# Minibinder substitutions against a NifU C-terminal domain protein

The target was a eukaryotic NIF system FeS cluster assembly NifU C-terminal domain-containing protein.

Target sequence: MLKDDSEIVAMIKELLETRIRPAVQDDGGDIEYRGFEPETGIVKLKMQGACSGCPSSSVTLKSGIENMLMHYVPEVKGVEQEFDGDEEAELAGQME

Starting binder: SRALKRRLRREVLAQAAQGNRFLAGTRRREIERNGGLSPRDARFFADNFRMIELDARAQLDAIDRAPQ

This is the structural model for those sequences.
Amino acid sequence: MLKDDSEIVAMIKELLETRIRPAVQDDGGDIEYRGFEPETGIVKLKMQGACSGCPSSSVTLKSGIENMLMHYVPEVKGVEQEFDGDEEAELAGQME
Amino acid sequence: SRALKRRLRREVLAQAAQGNRFLAGTRRREIERNGGLSPRDARFFADNFRMIELDARAQLDAIDRAPQ
Repeated sequence: MLKDDSEIVAMIKELLETRIRPAVQDDGGDIEYRGFEPETGIVKLKMQGACSGCPSSSVTLKSGIENMLMHYVPEVKGVEQEFDGDEEAELAGQME
Repeated sequence: SRALKRRLRREVLAQAAQGNRFLAGTRRREIERNGGLSPRDARFFADNFRMIELDARAQLDAIDRAPQ
């Protein structure tokens, strides 16, 4: 039986909820699944934490999460951090 | 300035520490869930701890070289 996209998403969510999210929460942060793009293999996550304002605070953690997902779910090729729409509008507004 | 470089170094070390805690926590949970680590999983965790260390050292070296 071949895996379909819904089965892949279920594997991603299970890994996130049982192994990744608890470790992030132990450190005072959180993550939220926001989507999976099957054609690119990209998982979208919203990341939250005590260091949310630190410019590079998420890079090492994001890489760790990304590597964990790719290790257990071969269809995953990477992670993109998703921001709320108001966070992106806020940054764009500063340029005007 | 020396104060800016010191702050940047602290941020690099804090970020590496965060990554190390994440890996340690997930490794611990894998051991608890599976009763141990497979050789493949053990190598995965070892490689990722090493990558965090190497990345942190590279960033610290870059900070040290940067003009003040």

All structures and effects on binding described here were computationally predicted, not measured.

## 1. E30→Y

E30→Y, in the binder's first helix, reduced predicted binding, so the starting design remained the baseline. The glutamate had formed a salt bridge with target R19 and a hydrogen bond with target Y72. Tyrosine lay against both, and against target M68, but kept neither bond, and binder R33 lost its salt bridge to target E14. The ring's contacts apparently could not replace the charge pairing.

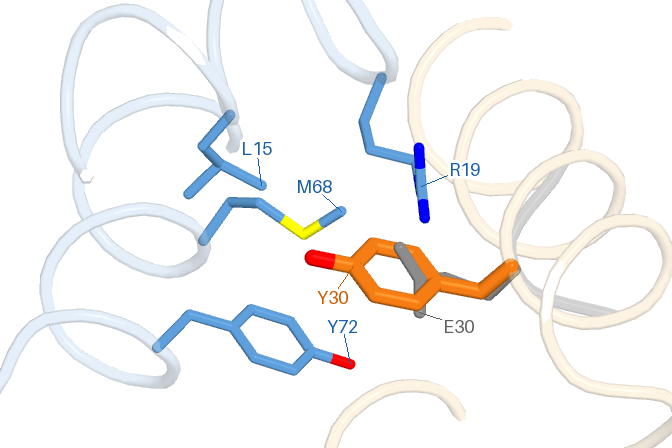
E30→Y beside target R19, M68 and Y72, with the old side chain gray, the new one orange and target residues blue. These views use one predicted model apiece and draw its polar contacts as dashes; some don't hold up in repeat predictions, and the text doesn't count them.

## 2. F44→E

With F44→E, in the second helix, the binder was far less likely to bind, by the model. The phenylalanine had rested against target N67, M68 and H71, whereas the variant could not be placed reliably. A small, charged side chain was probably a poor substitute for the broad ring covering this surface.

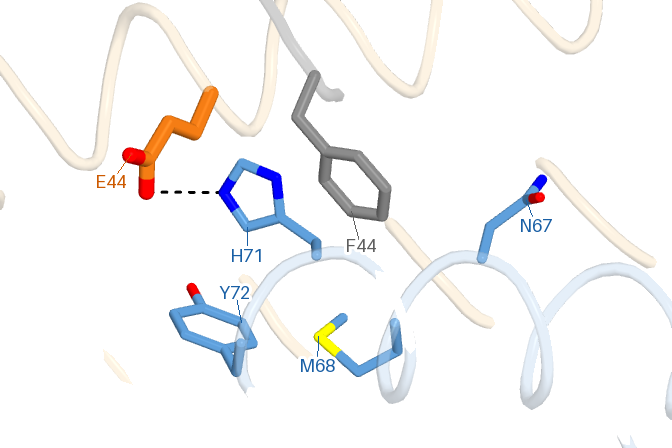
F44→E with target N67, M68, H71 and Y72.

## 3. Q15→M

Q15→M, in the first helix, left predicted binding essentially unchanged and was not kept. Glutamine had touched target S56 and hydrogen-bonded to target T60. Methionine gave up that bond and lay along target S56 and S57, which may have roughly compensated.

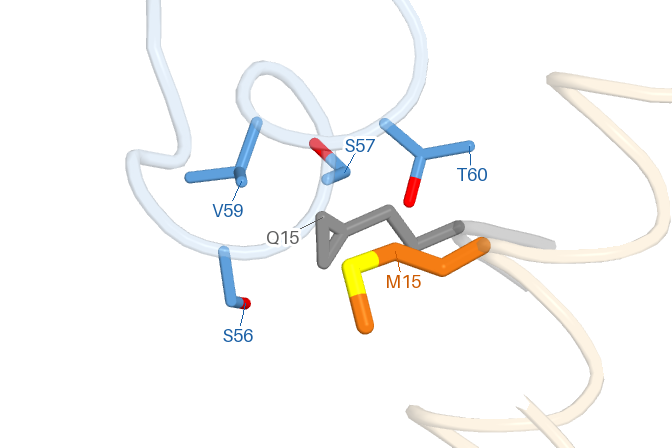
Q15→M with target S56, S57, V59 and T60.

## 4. Q15→E

Q15→E improved predicted binding and became the new baseline. Where glutamine had contacted target S56 and T60, glutamate settled against T60 and hydrogen-bonded to its backbone. A carboxylate is a strong acceptor for backbone NH and hydroxyl groups, which may explain why it suited this stretch rich in serine and threonine.

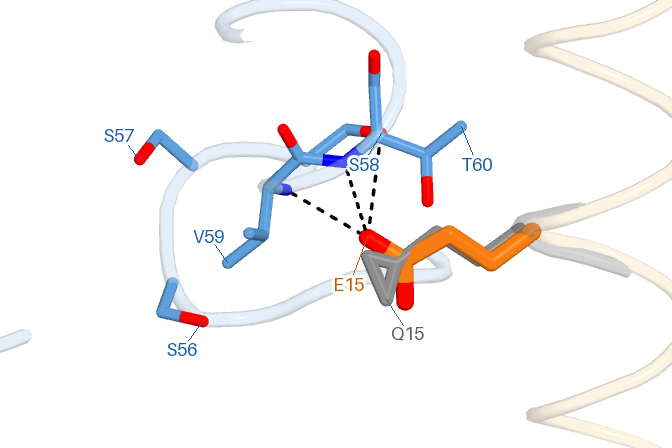
Q15→E with target S56, S57, S58, V59 and T60.

## 5. F45→L

F45→L, in the second helix, was expected to hurt binding severely. The phenylalanine had leaned on target M68, and with leucine no dependable complex emerged. Both residues are hydrophobic, so the ring's size or flat shape probably mattered; aromatic rings often pair well with methionine.

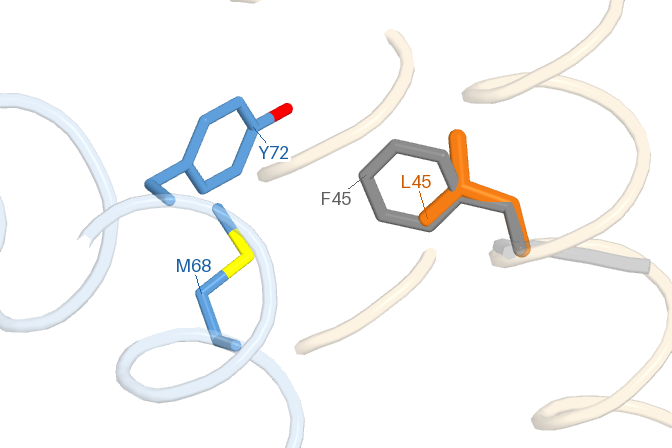
F45→L with target M68 and Y72.

## 6. R21→N

Predicted binding fell sharply with R21→N, in the first helix. Arginine had lain against target D27 and formed a salt bridge with it, while the variant's position on the target was uncertain. Asparagine is short and neutral, so it presumably could not maintain this anchor.

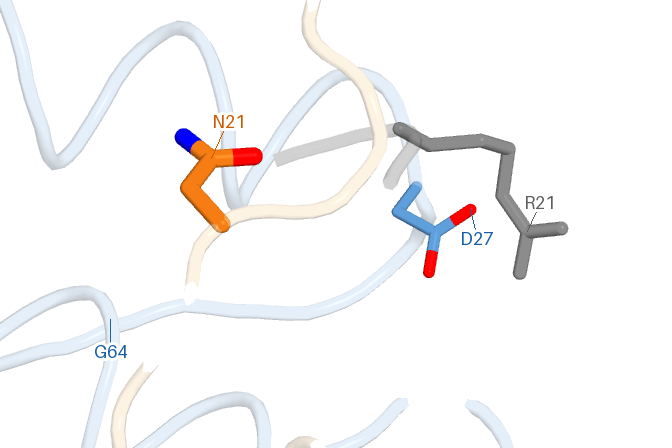
R21→N, laid onto the earlier design's pose, with target D27 and G64.

## 7. N34→Y

N34→Y, in the first helix, made the binder less likely to bind, by the model. Asparagine and tyrosine each only grazed target R19, so the contacts did not explain the decline.

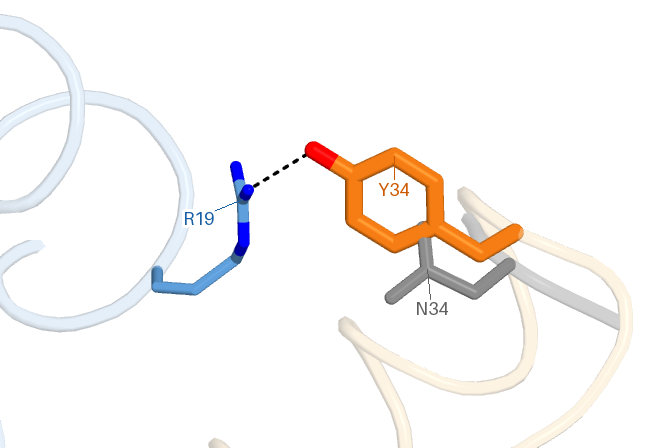
N34→Y with target R19.

## 8. D41→K

D41→K, in the second helix, greatly reduced predicted binding. The aspartate had hydrogen-bonded to target H71 and Y72 and sat against the tyrosine. With lysine, the model found no convincing arrangement. Replacing a short hydrogen-bond acceptor with a long, positively charged donor probably disrupted both the chemistry and the spacing.

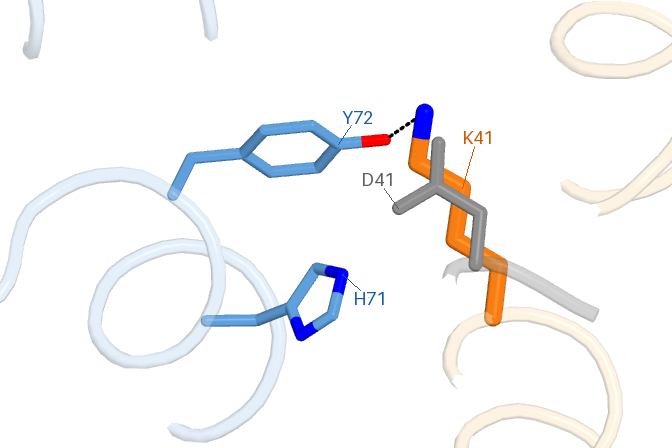
D41→K with target H71 and Y72.

## 9. F22→H

The F22→H variant, altered in the first helix, was much less likely to bind, by the model. Phenylalanine had filled a hydrophobic patch formed by target I20, A23, V24, L61, G64 and I65, and the variant lacked a reliable binding mode. Histidine is also aromatic, but it is smaller and polar, and likely filled the patch poorly.

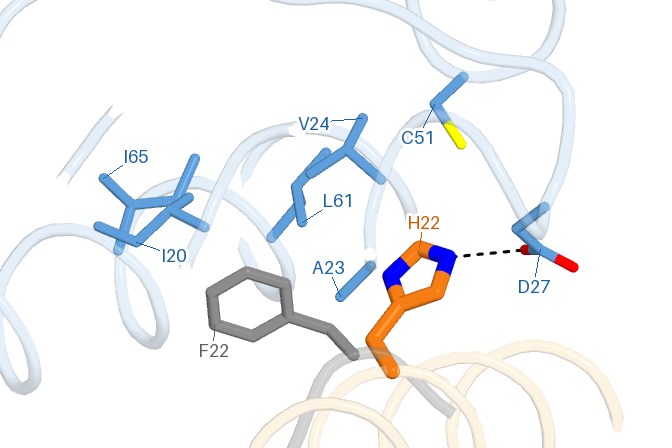
F22→H with target I20, A23, V24, D27, C51, L61 and I65.

## 10. R29→W

R29→W, in the first helix, was expected to hurt binding. Tryptophan preserved the arginine's contacts with target R19 and P22 but lost its salt bridge to target D26. Binder E30 gained a hydrogen bond to target Y72, yet this did not rescue the variant, suggesting that the charge at position 29 mattered.

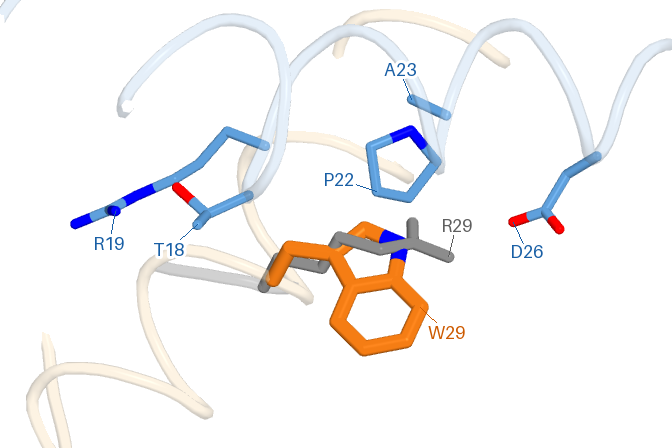
R29→W with target T18, R19, P22, A23 and D26.

## 11. R40→Q

Predicted binding was about the same with R40→Q, in the second helix, and the baseline stayed in place. Arginine had rested on target H71 and hydrogen-bonded to its backbone; glutamine merely brushed it. Binder E30 again gained a hydrogen bond to target Y72. Either that offset the loss, or the arginine had contributed little.

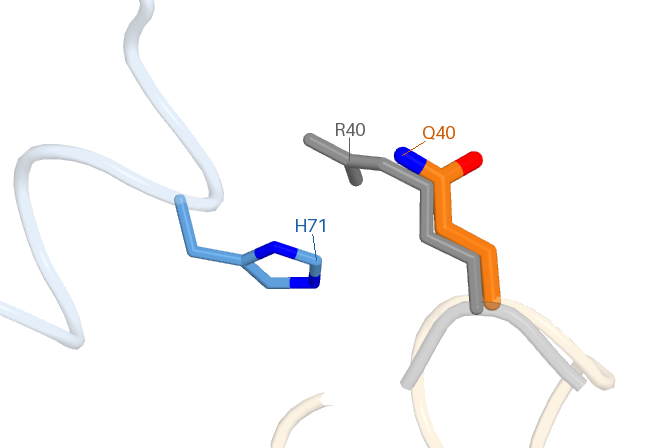
R40→Q with target H71.

## 12. F44→L

F44→L caused a large drop in predicted binding. In place of the ring's contacts with target N67, M68 and H71, there was no well-defined complex. Since leucine fared badly just as glutamate had, hydrophobicity alone seemed insufficient, and the position probably needed a broad aromatic face.

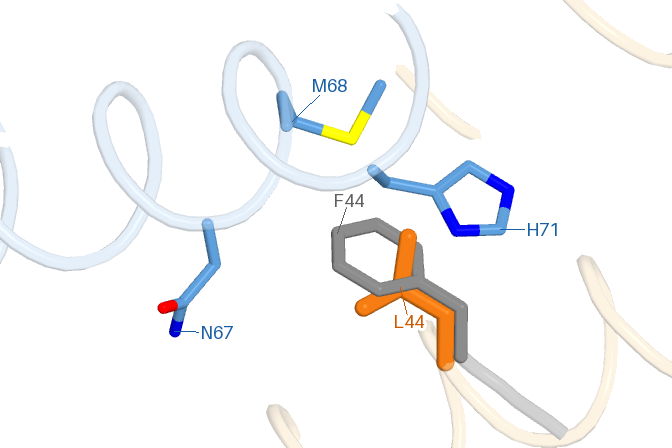
F44→L with target N67, M68 and H71.

## 13. R21→Y

R21→Y was expected to hurt binding badly. Tyrosine still reached target D27 but could not form the salt bridge. Elsewhere, binder N48 gained contact with target N67, and binder R40 lost its hydrogen bond to the target H71 backbone. Together with the asparagine variant, this suggested that position 21 needed positive charge as well as reach.

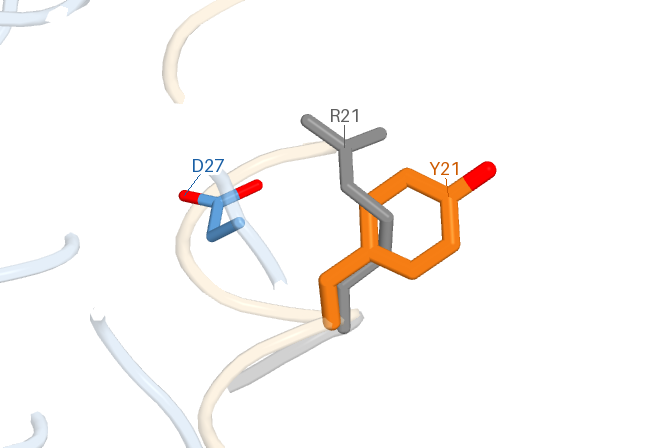
R21→Y with target D27.

## 14. F22→M

With F22→M, predicted binding was strongly reduced. The phenylalanine's fit against the patch around target I20, V24, L61 and I65 gave way to an uncertain placement of the binder. Methionine is nonpolar, but its slim, flexible chain probably could not fill the space as a rigid ring did.

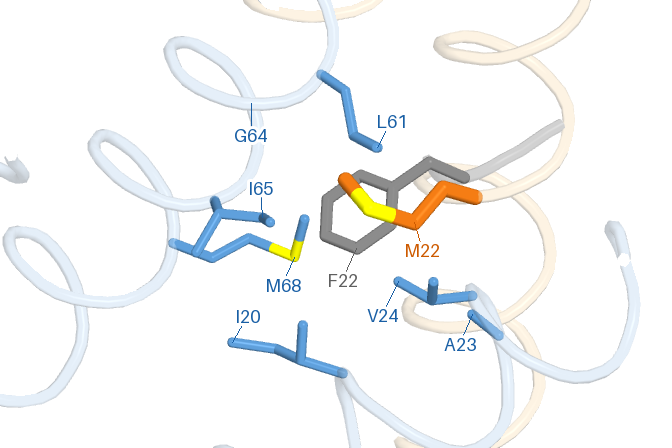
F22→M with target I20, A23, V24, L61, G64, I65 and M68.

## 15. F22→L

F22→L left the binder far less likely to bind, by the model. Leucine kept target L61 and touched M68, but lost I20, A23, V24, G64 and I65. Target M68 also gained contact with binder L23 and lost it with binder F45, hinting at a shifted fit. Like histidine and methionine, leucine appeared to lack the size and shape this patch called for.

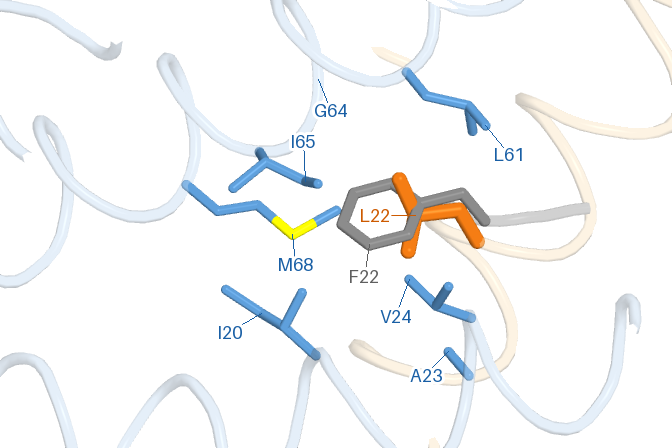
F22→L with target I20, A23, V24, L61, G64, I65 and M68.

## 16. L23→F

L23→F, in the first helix, was expected to help binding and joined Q15→E in the baseline. Leucine had made no consistent contact with the target, whereas phenylalanine reached target G64 and M68. Glycine has no side chain and leaves room on a helix surface, so the larger ring probably occupied that space and extended the hydrophobic contact beside binder F22.

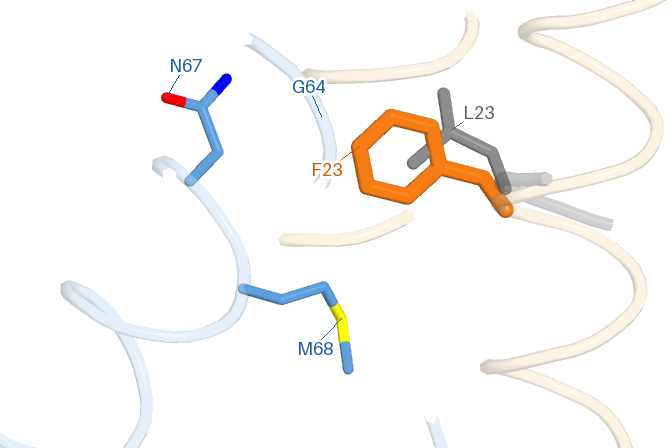
L23→F with target G64, N67 and M68.

## 17. L54→E

L54→E, in the second helix, made no appreciable difference to predicted binding and was not adopted. Neither side chain engaged the target consistently, which likely explains why such a large change in chemistry was tolerated.

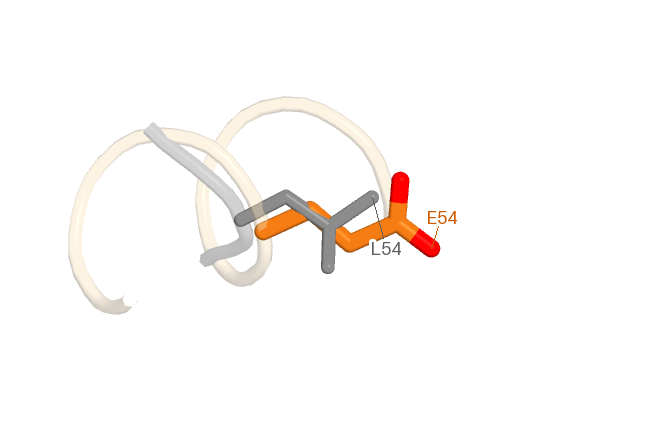
L54→E, with no target residue close enough to be drawn.

## The resulting design

The best design carried Q15→E + L23→F and was far more likely to bind than the starting binder, by the model, with a confidently predicted interface. In this complex, binder E15 hydrogen-bonded to target S56 instead of T60, so its exact partner was less certain than its benefit.

Final binder: SRALKRRLRREVLAEAAQGNRFFAGTRRREIERNGGLSPRDARFFADNFRMIELDARAQLDAIDRAPQ

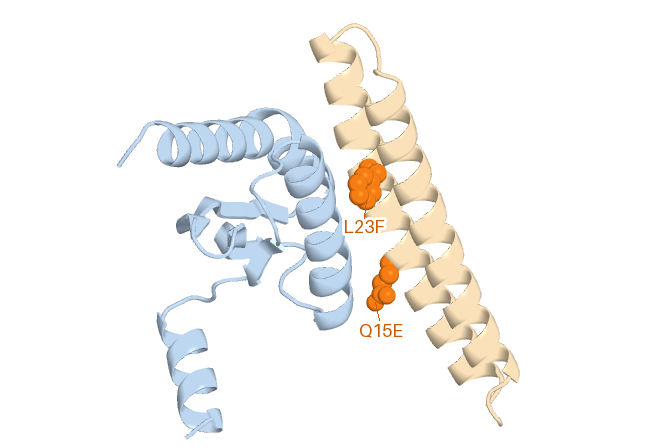
The whole final complex, with the target pale blue, the binder pale orange and the side chains that differ from the start as orange spheres.

## What this target wants from a binder

The predictions favored an aromatic core. Binder F22 filled the patch around target I20, V24, L61 and I65, while binder F23, F44 and F45 gathered around target M68. Every replacement tried at 22, 44 or 45 greatly reduced predicted binding, even leucine, whereas enlarging leucine to phenylalanine at 23 improved it.

Around that core, the predictions favored matched charges and hydrogen bonds: binder R21 with target D27, binder R29 with target D26, binder E30 with target R19, and binder D41 with target H71 and Y72. Glutamate was the preferred residue tried at 15, facing target S56 and T60. Binder positions 40 and 54 tolerated the substitutions tested.

The changes to avoid, by the model, were shrinking the core phenylalanines, trading a salt bridge for a neutral or aromatic side chain, reversing the charge at 41, and placing tyrosine at 34.